Client: The target is a DUF6398 domain-containing protein from Bacillales: MKDPKMLEKKEQLLQLVRGFCQEYLDEDYGQLSCKMVEKLGRKRTVPFMSGKLEIWAAGIIHAIGTINFLFDKSFEPYVSVHDICEYYGAAQSTTSQKSKLLRDMFKMGHFGGEFATQVSEQNNPFNKLISVNGIIVSDDFFEK

The starting nanobody is: EVQLVESGGGLVQAGGSLRLSCVASGITISDHIMAWYRQPPGNERDWVATIEKDLILYADSVKGRFTVSRDNAKNTLYLQMNSLEPEDTATYYCWDRENGIWGQGTLVTVSS

A model of the two together, with the target as the first chain:
């Protein structure tokens, strides 16, 4: 049986992440951010039931951005960490701490995974290493 | 406040070696995704290598010649560059992906 207060907070958090992604990012980031909110809402102890939802939203965008090169101007889309913090009214240190918590919780490495954007996967500097390198490359995954 | 300070650049003959250092403050480098980038004169910034925990990945152009390591006691990231070529001439930057913070860069010039 779902807690009505949790569902209300979840919907609020979904709106917060969608708002930033629609205004400054793209649909791919929006879908990934909402996916993380949904996964958080399915936990036995739902993390966003405590703390400010704006800080959770900032942490979510930051966590997904970190693994998708969001803070590197040579990639599209680009925003700064400051832009995220200013939008949500969150301190950079608080945002970074929440982001780290989320990345650890979902075991997010910067080498792809379920929260990788399509653009990030195409431009991931590690794709060549996966395709031609080491254990994977001596098989030369040739994607069989 | 997060700061990254590179050093160790200089002039070297082709075939030579250099060791670059990146001293970090305001973060613990073993907890962050750190990278080396380089910007050749008149060109865009290129990825060189990334380190997260025990995983180190290299661009094809430097693989086998460059080695990333770190000294956690000194909170310092290293780039050992061997068998240098004139094409390695660039300003080298240390980068903290999680904060989007760059160092000031250190110039490496490889003469033929």
């Amino acid at each position: 049986m779902k807690d009505p207060k949790m569902l209300e907070k979840k919907e609020q958090l979904l709106q917060l992440v969608r708002g930033f992604c629609q205004e400054y990012l793209d649909e791919d980031y929006g879908q990934l951010s909402c996916k993380m909110v949904e996964k958080l809402g399915r936990k036995r102890t739902v993390p966003f039931m405590s703390g400010k939802l704006e800080i959770w939203a900032a942490g979510i965008i930051h966590a997904i951005g970190t693994i998708n090169f969001l803070f590197d101007k040579s990639f599209e889309p680009y925003v700064s960490v400051h832009d995220i913090c200013e939008y949500y009214g969150a301190a950079q240190s608080t945002t970074s701490q929440k982001s780290k918590l989320l990345r650890d919780m979902f075991k997010m490495g910067h080498f792809g995974g379920e929260f990788a954007t399509q653009v990030s996967e195409q431009n991931n500097p590690f794709n060549k290493l996966i395709s031609v390198n080491g254990i994977i490359v001596s098989d030369d995954f040739f994607e069989k | 406040e997060v700061q990254l300070v590179e050093s160790g650049g200089g002039l070297v003959q082709a075939g030579g070696s250099l060791r670059l250092s990146c001293v970090a403050s305001g973060i613990t480098i073993s907890d962050h995704i750190m990278a080396w980038y380089r910007q050749p004169p008149g060109n865009e910034r290129d990825w060189v290598a990334t380190i997260e925990k025990d995983l180190i990945l290299y661009a094809d152009s430097v693989k086998g010649r460059f080695t990333v390591s770190r000294d956690n006691a000194k909170n310092t990231l290293y780039l050992q560059m061997n068998s240098l070529e004139p094409e390695d001439t660039a300003t080298y930057y240390c980068w903290d992906r999680e904060n989007g913070i760059w160092g000031q860069g250190t110039l490496v010039t490889v003469s033929s």

Consultant: All structures and binding effects discussed here come from prediction, and none from measurement.

Client: Numbering sequentially along each chain, what does N99V in the binder's CDR3 do?

Consultant: It ranks worse than the starting design, which remains the parent. The model cannot place either one reliably on the target, so there are no contacts to explain the difference.

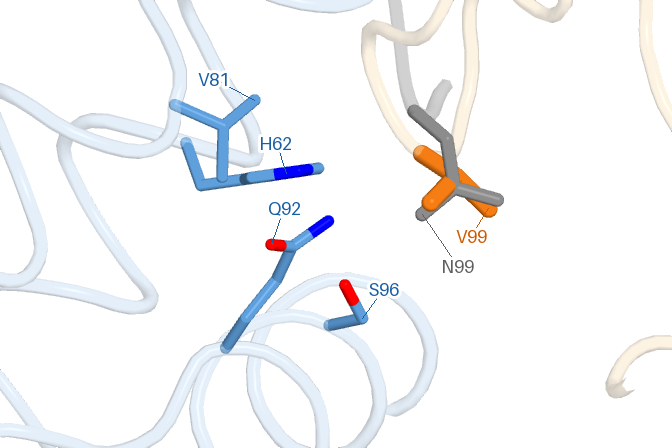
N99V is shown near target H62, V81, Q92 and S96, with the old side chain gray, the new one orange and target residues blue. In every panel, a dashed line is a polar contact in that particular model; the text follows the consensus of the predictions, so the two can differ.

Client: What about L55E in CDR2?

Consultant: This mutant ranks better and becomes the parent. A credible pose emerges, with E55 resting against target H110. A charged side chain may suit this spot better than a greasy one, but with no trustworthy earlier pose, that is only a guess.

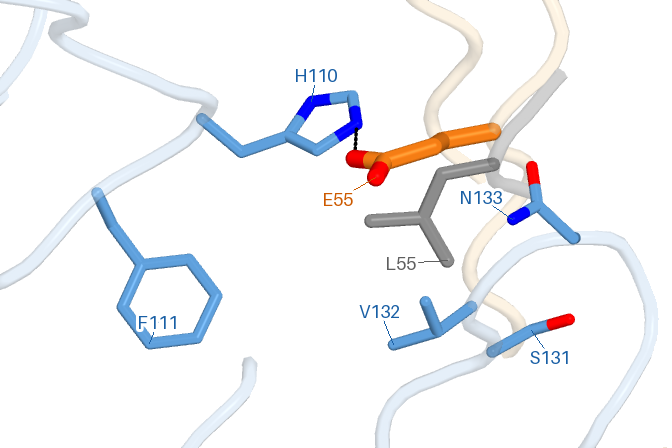
L55E is shown with target H110, F111, S131, V132 and N133.

Client: And R97Q in CDR3?

Consultant: It is predicted to improve binding, so it is carried forward. Like arginine, glutamine hydrogen-bonds to the backbone of target T66 and H110 and lies against F69, though it gives up packing on T66. The pose shifts: binder I33 meets H110, while binder E52 eases off H110 and L57 leaves target F126. A shorter, neutral side chain may make the same bonds with less crowding.

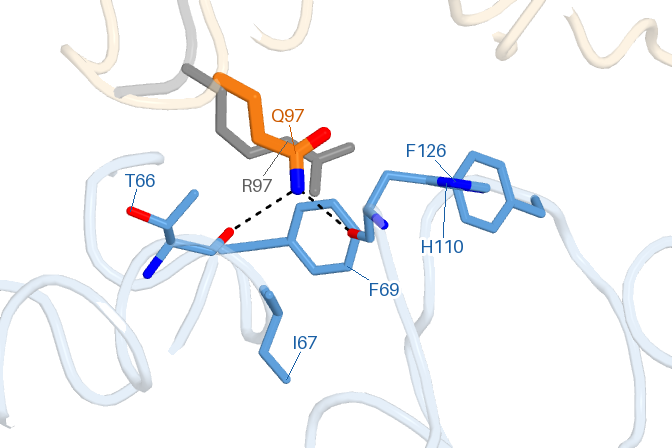
R97Q is shown with target T66, I67, F69, H110 and F126.

Client: How does its neighbor respond to E98Q?

Consultant: The substitution is predicted to be severely damaging. In the parent, E98 forms salt bridges with target K100 and R103, packs against T66 and R103, and makes a backbone hydrogen bond to H62. With glutamine, no reliable pose remains. The two side chains are nearly the same shape, which points to the negative charge as the important feature.

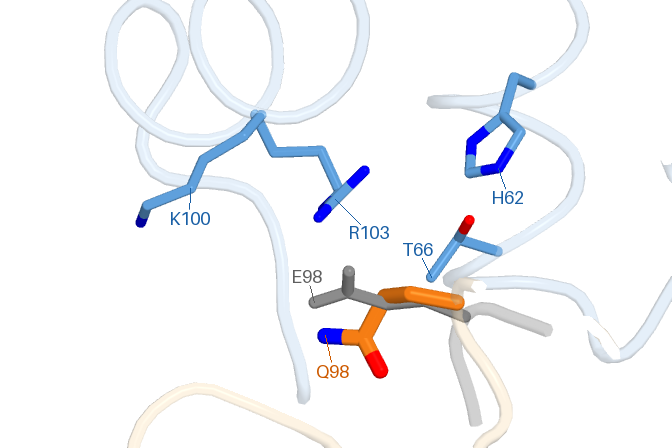
E98Q is shown with target H62, T66, K100 and R103.

Client: What happens with E52D in CDR2?

Consultant: The mutant is less likely to bind, by the model. E52 only grazes target M108, G109 and H110, and the shorter aspartate grazes just the last two. Binder Q97 also loses its hydrogen bond to the H110 backbone, so the cost may be indirect. E52 stays.

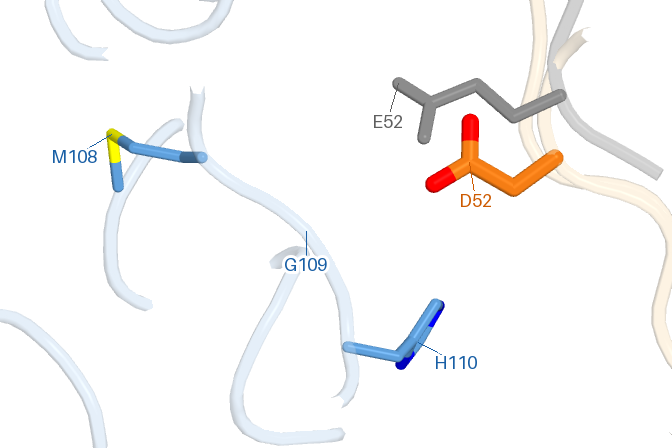
E52D is shown with target M108, G109 and H110.

Client: What does I33S do in CDR1?

Consultant: It ranks far worse. I33 sits against target H110, and with serine the model no longer settles on a pose. A small polar side chain probably cannot replace the nonpolar surface that isoleucine offers the histidine ring.

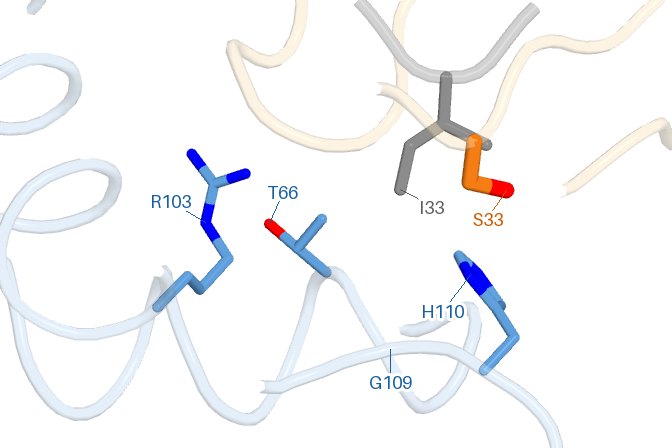
I33S is shown with target T66, R103, G109 and H110.

Client: And L57P in CDR2?

Consultant: Proline is predicted to impair binding. Leucine packs against target H110, whereas proline lies on F111 and F126 in a shifted pose. Binder Y37 gains a hydrogen bond to target D72, and binder E52 and E55 meet H110 and F111, respectively. However, Q97 loses its bond to the H110 backbone, and the new contacts apparently do not compensate.

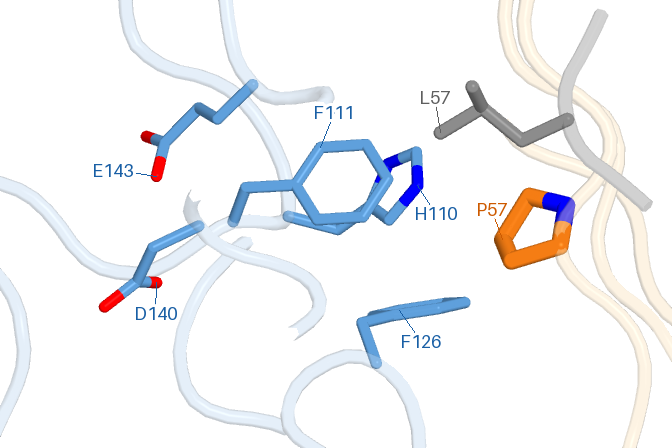
L57P is shown with target H110, F111, F126, D140 and E143.

Client: How does E98Y in CDR3 fare?

Consultant: It ranks far below the parent and has no dependable pose. Tyrosine offers a broad ring for packing, but cannot form glutamate's salt bridges with target K100 and R103. As with glutamine, the missing charge is the likely problem.

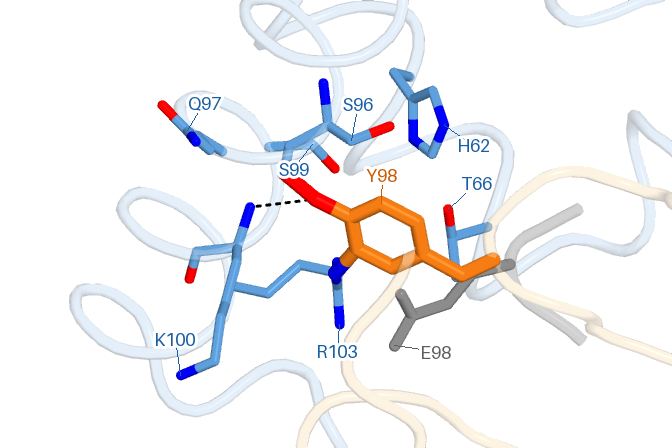
E98Y is shown with target H62, T66, S96, Q97, S99, K100 and R103.

Client: What about K53R in CDR2?

Consultant: The model makes this mutant less likely to bind. Both lysine and arginine form a salt bridge with target D104, but arginine also brings its positive charge close to target K100. That repulsion may contribute, and the parent keeps lysine.

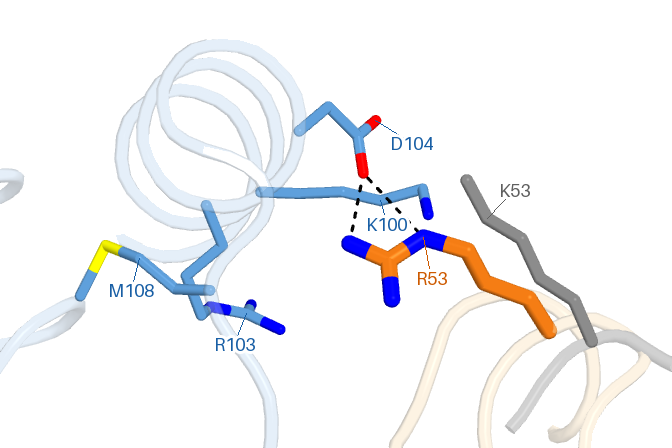
K53R is shown with target K100, R103, D104 and M108.

Client: What is the effect of D31S in CDR1?

Consultant: It is predicted to be advantageous, and the mutant becomes the parent. Locally, that is hard to explain: D31 makes a backbone hydrogen bond to target K100, which serine merely brushes, and binder K53 now sits near that same positive charge. Binder E52 does gain packing on target G109, so the benefit may come from how the neighboring loop settles.

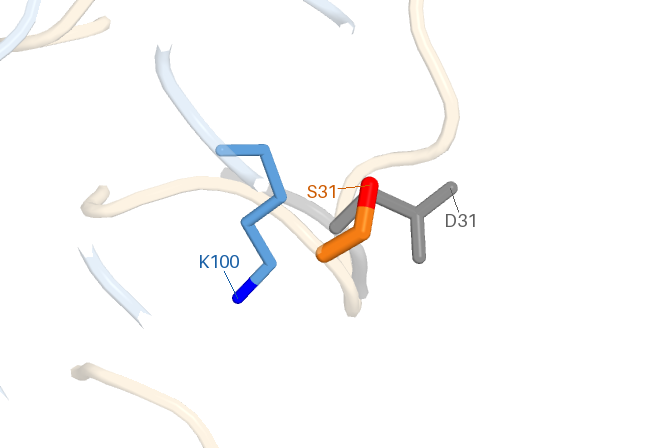
D31S is shown with target K100.

Client: And G100I in the binder's CDR3?

Consultant: A large loss of binding is predicted. G100 makes only glancing contact with target F71, yet isoleucine leaves no convincing pose. There may be no room for a side chain, or the loop may need a backbone shape that glycine adopts most easily.

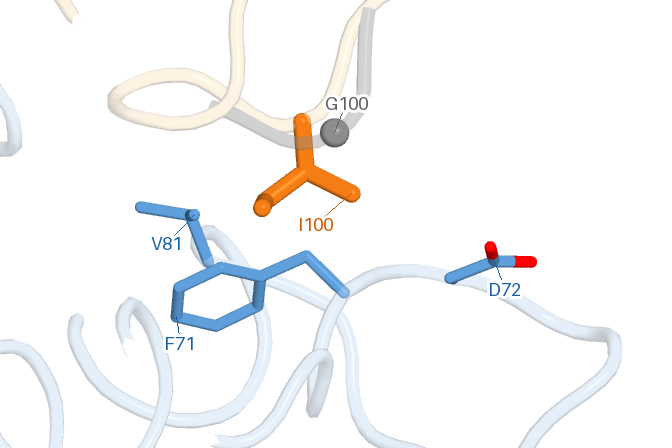
G100I, laid onto the parent's pose, is shown with target F71, D72 and V81.

Client: What does E52D do now that the parent carries S31?

Consultant: Here it ranks far worse. In this parent, E52 packs against target G109 and hydrogen-bonds to the H110 backbone. Aspartate only leans on H110, and although binder E55 gains contact there, I33 loses its packing and Q97 its hydrogen bond to that residue. Both comparisons suggest that glutamate's extra reach helps organize the contacts around H110.

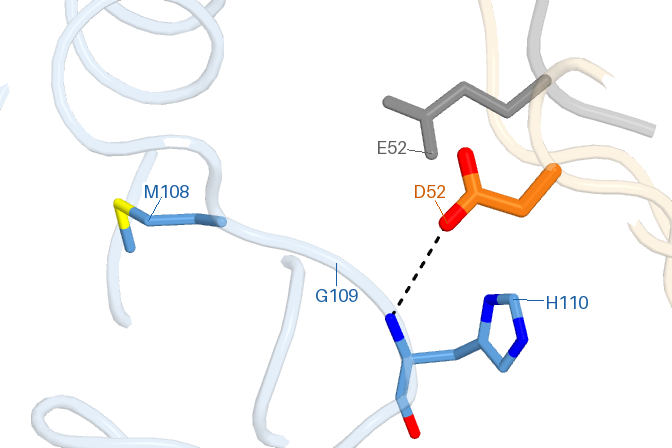
E52D is shown with target M108, G109 and H110.

Client: How about S31G in CDR1?

Consultant: Glycine is predicted to impair binding greatly. Both residues just skim target K100, so the local contact explains little. Elsewhere, binder T50 and L57 gain packing on target F126, while L57 leaves H110 and Q97 loses its bond to the H110 backbone. A more flexible CDR1 might let the binder slip. S31 stays.

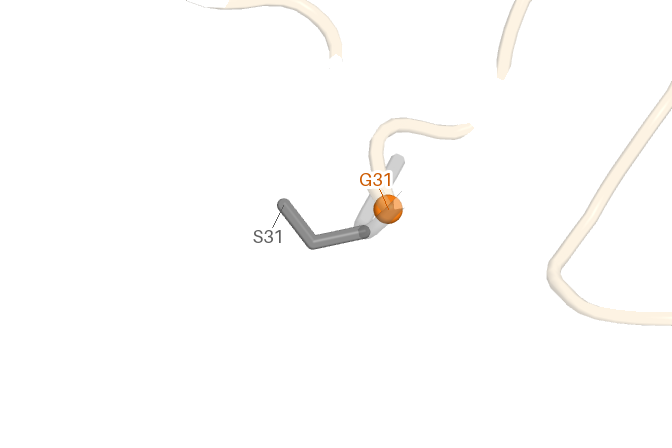
S31G is shown with no target residue near enough to be drawn.

Client: What comes of Q97F in CDR3?

Consultant: The mutant is much less likely to bind, by the model, and its placement becomes uncertain. Phenylalanine could in principle pack on target F69 as glutamine does, but its ring cannot hydrogen-bond to the backbone of T66 and H110. Arginine and glutamine both can, so this position appears to need a hydrogen-bonding side chain.

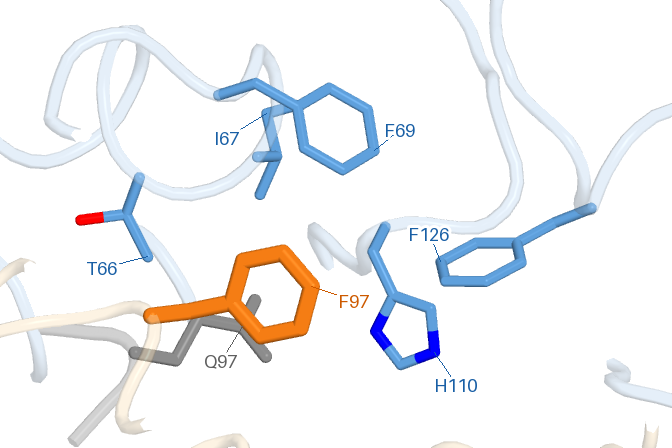
Q97F is shown with target T66, I67, F69, H110 and F126.

Client: And H32N in CDR1?

Consultant: It ranks better, making this mutant the parent. H32 has no consistent contact with the target, whereas asparagine hydrogen-bonds to target K100. Binder E98 regains its salt bridge with K100, absent in the preceding parent, and binder K53 no longer sits close to that lysine. The small amide plausibly helps hold K100 among suitable partners.

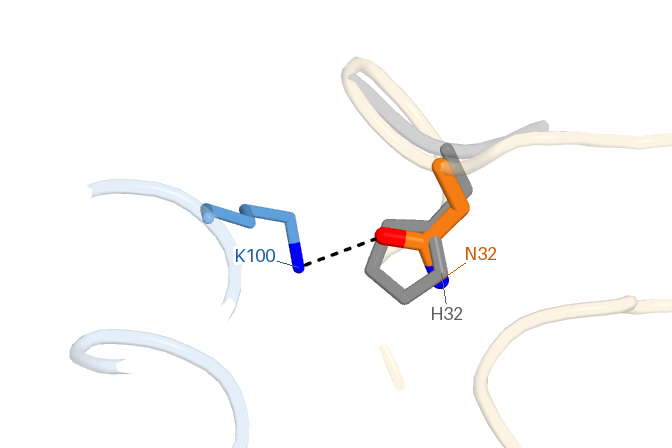
H32N is shown with target K100.

Client: What does G100R do in the binder's CDR3?

Consultant: It is predicted to be highly damaging. Glycine's light touch on target F71 gives way to no reliable pose at all. Since a long, charged side chain fares as poorly as a branched, nonpolar one, space or backbone shape seems to matter more than polarity.

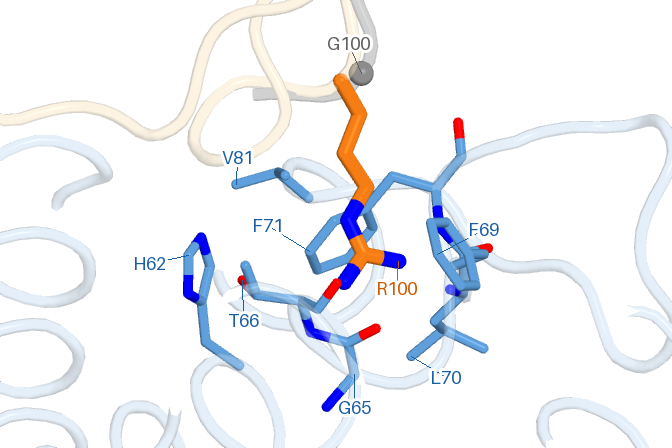
G100R, laid onto the parent's pose, is shown with target H62, G65, T66, F69, L70, F71 and V81.

Client: What about L57W in CDR2?

Consultant: Tryptophan ranks worse. It trades leucine's packing on target H110 for a faint contact with F126. Binder E52 loses its packing on G109, and both E52 and Q97 lose their bonds to the H110 backbone. As with proline, giving up leucine's fit seems to unsettle the surrounding contacts.

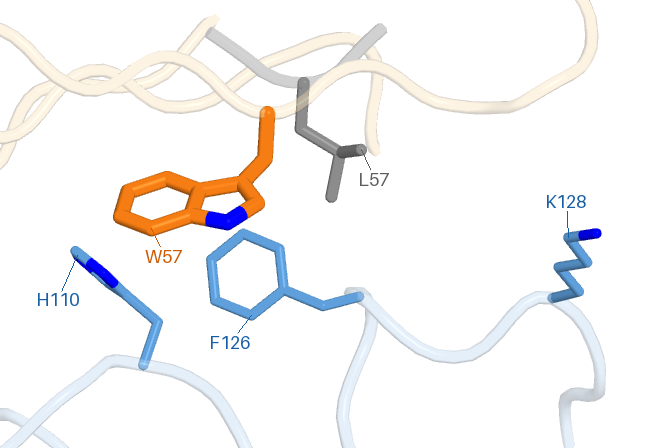
L57W is shown with target H110, F126 and K128.

Client: And I33E in CDR1?

Consultant: This mutant ranks far worse than the parent. Isoleucine's packing on target H110 gives way to a complex the model cannot define. Together with serine, glutamate suggests that the position needs nonpolar bulk, which a longer polar side chain does not supply.

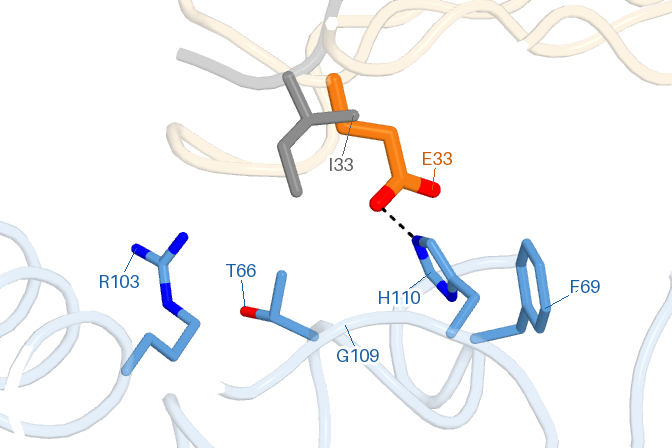
I33E is shown with target T66, F69, R103, G109 and H110.

Client: Which design is best overall?

Consultant: The one carrying D31S+H32N+L55E+R97Q. It ranks far better than the start, and its predicted interface is confident. Its sequence is: EVQLVESGGGLVQAGGSLRLSCVASGITISSNIMAWYRQPPGNERDWVATIEKDEILYADSVKGRFTVSRDNAKNTLYLQMNSLEPEDTATYYCWDQENGIWGQGTLVTVSS

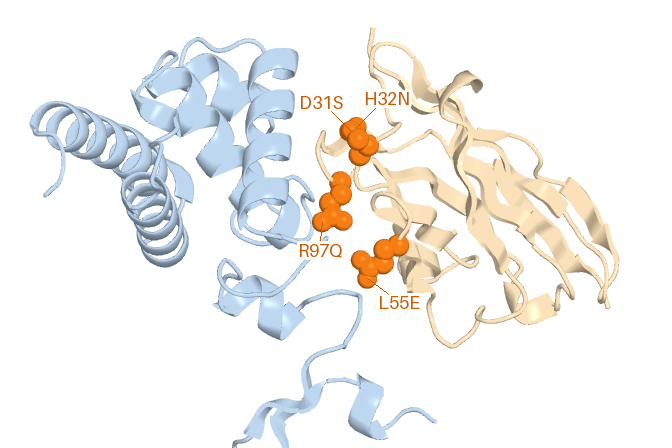
The whole final complex is shown with the target pale blue, the binder pale orange and the side chains that differ from the start as orange spheres.

Client: What does this target want from a binder?

Consultant: The predictions favor a close fit around target H110. Binder I33, T50 and L57 pack against it, while E52 and Q97 hydrogen-bond to its backbone, and Q97 also bonds to the backbone of T66. That calls for aliphatic side chains at 33 and 57, glutamate's length at 52 and an amide at 97. Every mutant seen to lose the Q97 bond to H110 ranks worse.

They also favor matched charges: binder E98 against target K100 and R103, N32 as a further partner for K100, and K53 against target D104. S31 and E55 are preferred, though their final contacts do not show why.

Binder W47 and T50 on target F126, W47 on P125, and W95 on F71 and D72 extend the interface. Binder K63 pairs with target E143, with binder D60 unfavorably close. None of these positions is varied, so their importance is untested.

The model argues against removing the charge at binder position 98, and against polar residues at 33, bulk at 100, phenylalanine at 97, aspartate at 52, arginine at 53, proline or tryptophan at 57, and glycine at 31.